A nanobody against a Pseudoalteromonas peptidase S24/S26A/S26B/S26C domain-containing protein

The target, possibly a single domain of this protein, is: MALIISNFNKLNNYADLPSGVSGLIEKNKDATFYGIASGRSMEGVGIFDGDLLLIDRSARVRQGDVIVVVYNGQFVCKIADLKNNQLVSASDDYPPVKIKESDEYNLEGVVTSSVRMHRGSVKGTL

The starting nanobody, with both chains numbered sequentially rather than by an antibody scheme, is: QVQLQESGGGLVQPGGSLRLSCAASGTTYVPEQLGWYRQAPGKERELVASISRYGSTLYAESVEGRFTISRDNVKNTLYLQMNSLKPEDTAMYYCRDFNTLSWGQGTQVTVSS

All structures and effects on binding described here are computed, and none has been measured.

The first mutant, E32S in CDR1, is a far poorer predicted binder than the starting design, which remains the reference. Binder E32 only grazes target N106, yet with serine there the nanobody can no longer be placed reliably. So faint a contact does not explain so large a loss.

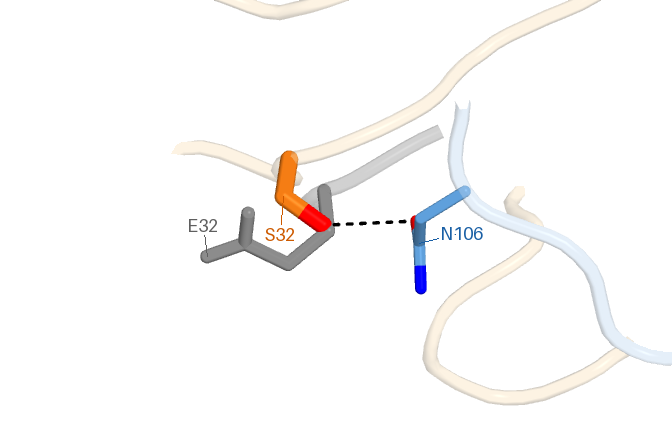
E32S beside target N106, with the old side chain in gray, the new one in orange and target residues in blue. Throughout, dashed lines are the polar contacts of just the one model drawn; the description keeps to bonds found in a majority of the models.

T57S, in CDR2, is predicted to strengthen binding and becomes the reference. Threonine and serine make the same backbone-to-backbone hydrogen bonds to target A59 and V61, while binder Y54 loses a hydrogen bond to target R57. The contacts show no gain, but removing the branching methyl may let this stretch sit more comfortably against the target loop.

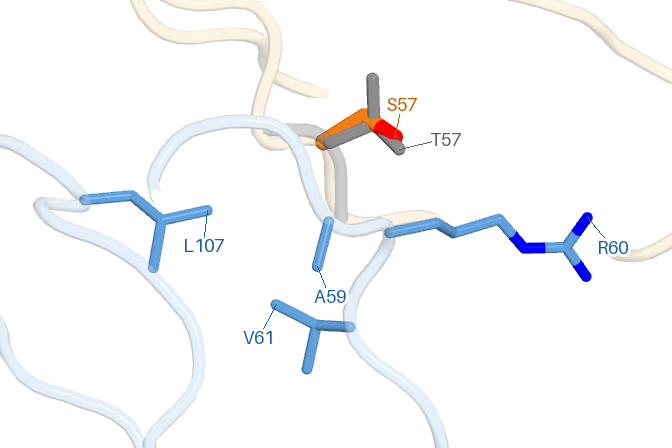
T57S with target A59, R60, V61 and L107.

With Q33F, S50T, Y59I and R96K together, computed binding goes down sharply, and the mutant is dropped. In the reference, binder Q33 lies against target Y105, N106 and L107 and hydrogen-bonds to the L107 backbone, a bond that a phenylalanine side chain cannot make. Binder S50 brushes target Y105, binder Y59 rests on target R60, and binder R96 bonds to the backbone of target E101. The mutant has no trustworthy binding mode, and the loss cannot be assigned to one mutation.

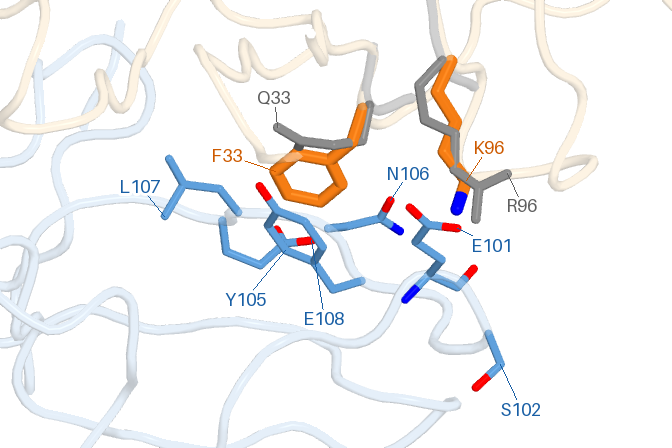
Q33F and R96K laid onto the earlier design's pose, with target E101, S102 and Y105 to E108.

N99Q, in CDR3, is computed to be unfavorable. The asparagine hydrogen-bonds to target N106, whereas the glutamine bonds to the backbone of target Y105, and binder R45 gains some packing against target E101. The extra methylene seems to carry the same amide to a less useful partner, so N99 stays.

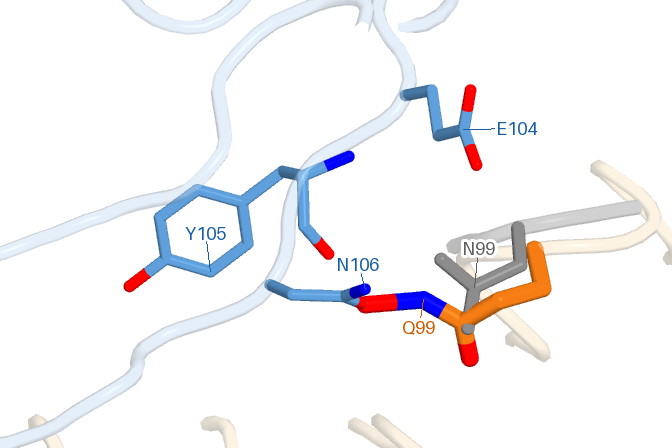
N99Q with target E104, Y105 and N106.

The modelled interface deteriorates badly when S50T, S56L, L58F and Y59S are combined, and none is kept. Binder S56 normally pairs its backbone with target R57, bonds to the backbone of target A59 and fits against target S58 and L107. Binder L58 covers target V61 and L82. Larger side chains could crowd both sites, and serine at binder 59 offers target R60 little surface. With no dependable model of the complex and four mutations at once, these remain guesses.

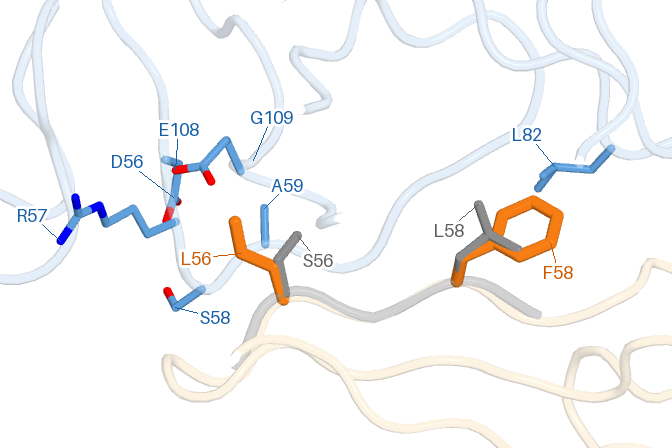
S56L and L58F laid onto the earlier design's pose, with target D56 to A59, L82, E108 and G109.

R96E is predicted to weaken binding greatly, leaving the nanobody without a well-defined position. The arginine donates a hydrogen bond to the backbone of target E101, in a loop that also carries D103 and E104. Glutamate cannot donate that bond and is probably repelled by these acidic residues. The reference keeps R96.

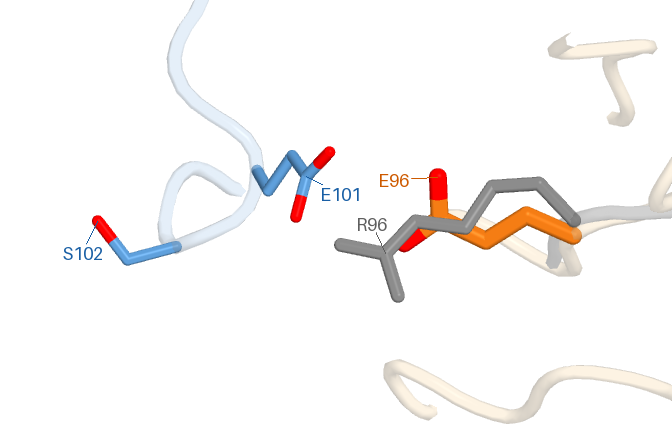
R96E laid onto the earlier design's pose, with target E101 and S102.

For F98I, computed binding goes down, and the reference stands. Both side chains lie against target Y105, but binder N99 trades its bond with target N106 for one to the Y105 backbone, and binder R96 adds packing against target E101. A flat ring may suit the tyrosine better than a branched chain does. The same switch of partner occurs with N99Q, which suggests that the bond to N106 is worth preserving.

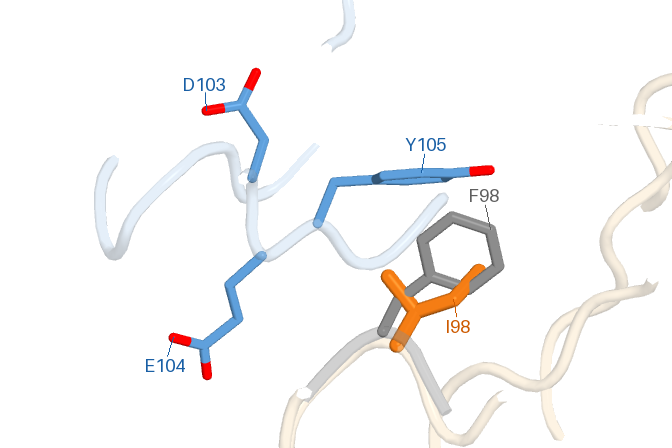
F98I with target D103, E104 and Y105.

Q33N gives a much poorer predicted binder, with no reliable docked arrangement, and is discarded. Glutamine spans the target strand from Y105 to L107 and bonds to the L107 backbone. Asparagine has the same amide on a shorter arm, so reach is probably what is missing.

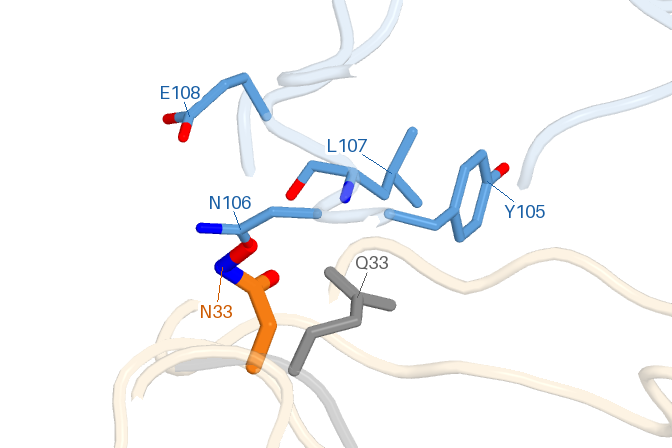
Q33N laid onto the earlier design's pose, with target Y105 to E108.

S50R is computed to be unfavorable. Where serine hardly meets target Y105, arginine leans on it and bonds to the backbones of target S102 and Y105. Binder Y37 and F98 also pick up target S102, and binder R96 forms a salt bridge with target D103. In exchange, binder Q33 loses its packing against target Y105, and target E101 loses both its salt bridge with binder R45 and its backbone bond with binder R96. The new contacts apparently displace better ones, and S50 is retained.

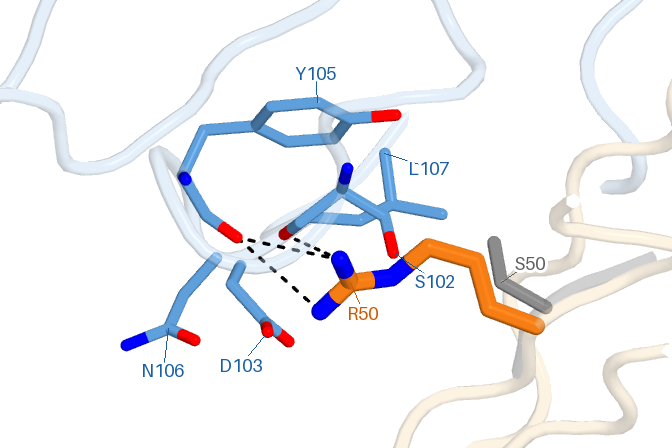
S50R with target S102, D103 and Y105 to L107.

G55Q leaves computed binding about the same and is not adopted. Like the glycine, the glutamine only skims target R57, S58 and A59, so there seems to be room for a side chain but little for it to grip.

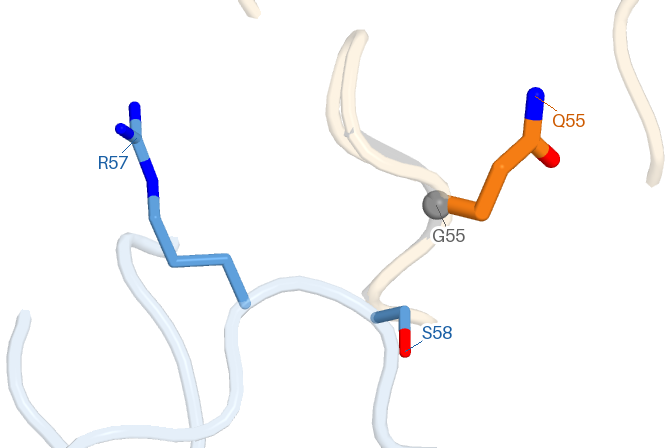
G55Q with target R57 and S58.

With S56A the modelled interface improves, and this mutant becomes the reference. Alanine keeps the backbone pairing with target R57 and the contact with target L107, while giving up serine's contact with target S58 and its bond to the backbone of target A59. A small nonpolar group may suit the neighboring leucine better, since a buried hydroxyl does not always repay the cost of leaving water.

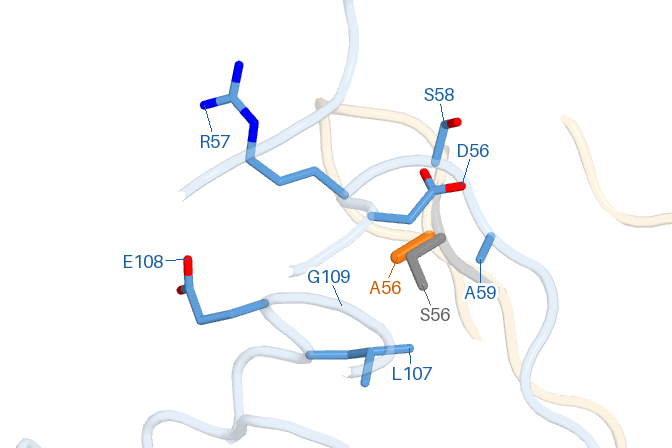
S56A with target D56 to A59 and L107 to G109.

E32K makes essentially no difference to predicted binding, so the reference is unchanged. Lysine touches target N106 as lightly as glutamate does. Since charge reversal is tolerated and serine is not, side-chain length may matter more here than charge, though the contacts do not show why.

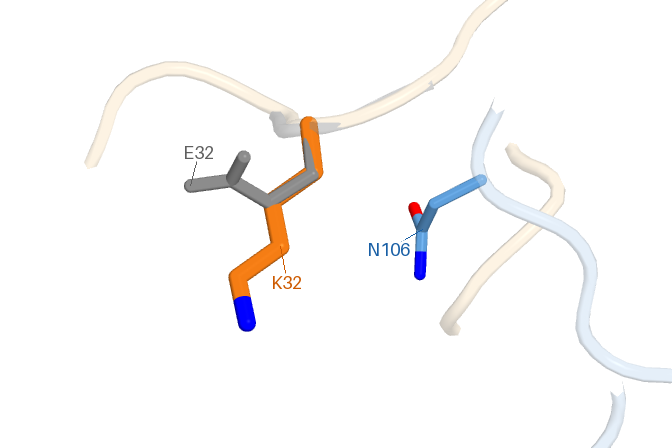
E32K with target N106.

S50V is predicted to weaken binding and is set aside. Valine loses even serine's faint touch on target Y105. Three other binder contacts also disappear: Q33 with target Y105, R45 with target E101, and N99 with target N106. The first two are lost with S50R as well, so extra bulk at this position probably disturbs how the surrounding residues settle.

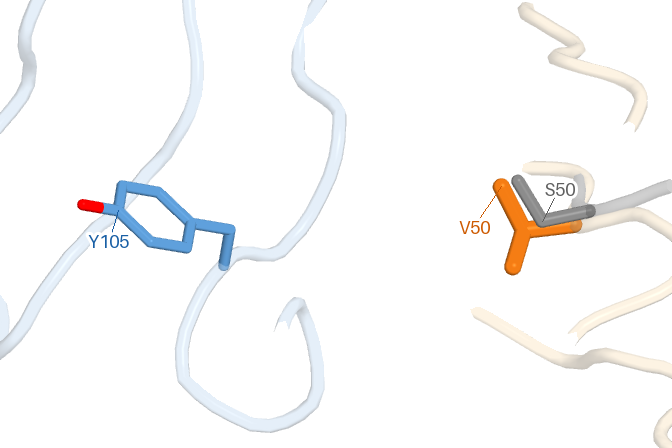
S50V with target Y105.

Computed binding drops steeply with Y54K, which cannot be placed on the target with any certainty. The tyrosine lies against target R57, and aromatic rings make good partners for arginine. Lysine removes the ring and brings two positive charges together, either of which could account for the loss. Y54 stays.

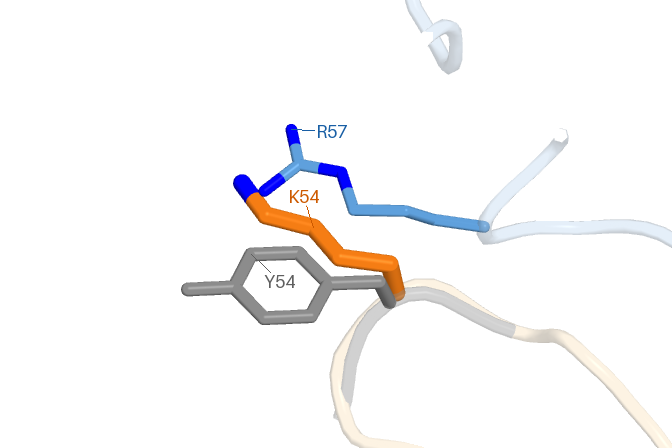
Y54K laid onto the earlier design's pose, with target R57.

The mutant combining E32K, R53K, L58A and Y59H is a better predicted binder, and all four mutations pass into the reference. Binder 32 still only grazes target N106, and neither residue at binder 53 makes a lasting contact. Alanine at binder 58 keeps target V61 but lets go of L82, and histidine takes over the tyrosine's place against target R60. Elsewhere, binder L47 now meets target N85, and binder F98 gains a backbone-to-backbone bond with target Y105. The smaller CDR2 side chains may let the nanobody settle closer, but no single mutation can be credited, and E32K alone is neutral.

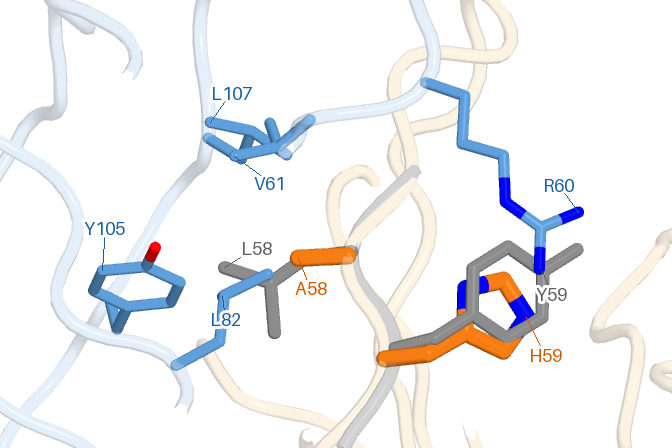
L58A and Y59H with target R60, V61, L82, Y105 and L107.

G55R is computed to be roughly neutral and is not carried forward. Arginine, like glycine and glutamine, makes only glancing contact with target R57, S58 and A59. Its charge probably stays in solvent, clear of the target's arginine.

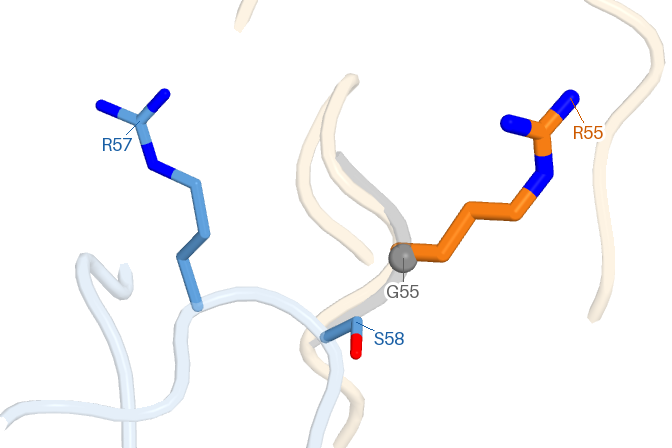
G55R with target R57 and S58.

Y54K, now made in the updated reference, is computed to be strongly unfavorable and again yields no credible complex. The intervening mutations evidently do not make up for losing the ring against target R57, so the tyrosine is kept.

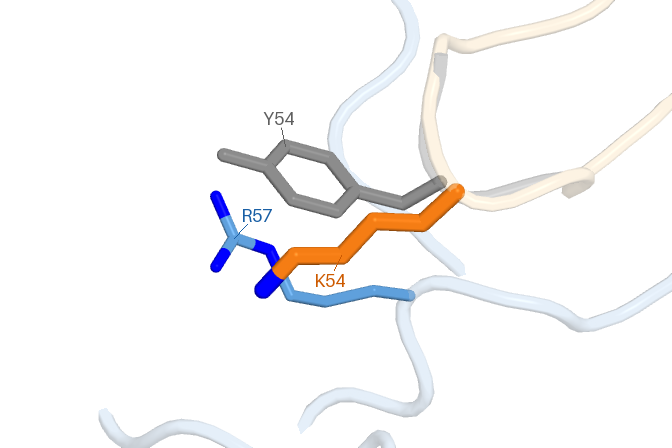
Y54K in the updated reference, laid onto the earlier design's pose, with target R57.

When G55S, H59Y, R96I and L101M are made together, the modelled interface deteriorates severely. Binder S55 gains contact with target S58, the restored binder Y59 still rests on target R60, and binder 101 moves from target E104 to S102 and D103. Isoleucine at binder 96 cannot make arginine's bond to the backbone of target E101 and scarcely reaches that residue. Binder Y37 now lies against target E101, but binder R45 loses its salt bridge there, and binder F98 loses its backbone bond to target Y105. R96I is a plausible culprit given the R96E result, although it is not isolated. The reference stands.

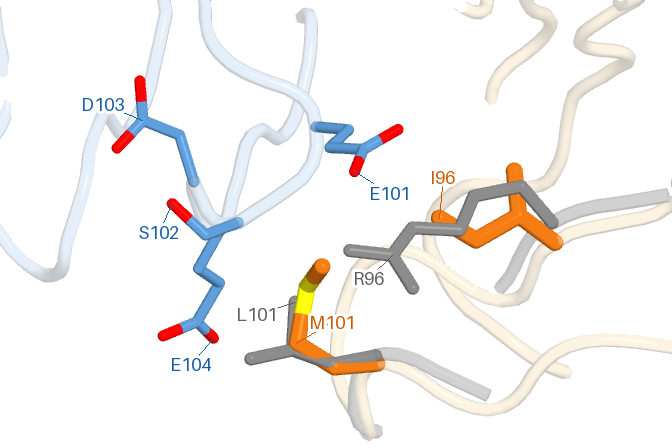
L101M and R96I with target E101 to E104.

The best design carries E32K, R53K, S56A, T57S, L58A and Y59H. It is a far better predicted binder than the start, and its interface is modelled with confidence. Its sequence is: QVQLQESGGGLVQPGGSLRLSCAASGTTYVPKQLGWYRQAPGKERELVASISKYGASAHAESVEGRFTISRDNVKNTLYLQMNSLKPEDTAMYYCRDFNTLSWGQGTQVTVSS

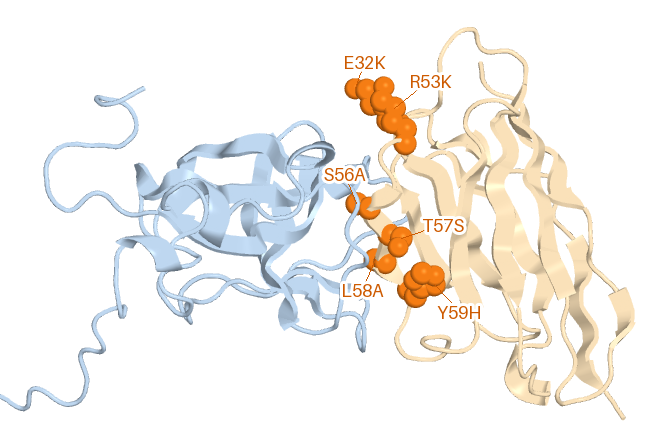
The final complex, with the target in pale blue, the binder in pale orange and side chains that differ from the start as orange spheres.

The predictions favor a binder that holds three parts of this target. Along the target loop from R57 to V61, they favor backbone pairing through small residues, alanine at binder 56 and serine at 57, with alanine accommodated at 58. The loop's arginines are met by rings, binder Y54 at target R57 and binder H59 at target R60, and binder E64 adds a salt bridge to R60. On the target strand from Y105 to L107, the preferred binder residues are a full-length glutamine at 33, an aromatic ring at 98 and asparagine at 99. At the acidic loop, binder R45 and R96 hold target E101, with binder W103 alongside and binder L101 against target E104.

The predictions argue against lysine at binder 54, an acid at 96, a shorter amide at 33 or a longer one at 99, added bulk at 50 and serine at 32. Binder 55 tolerates long polar side chains without benefit. Overall, this surface is predicted to reward modest trimming in CDR2, provided the existing anchors stay in place.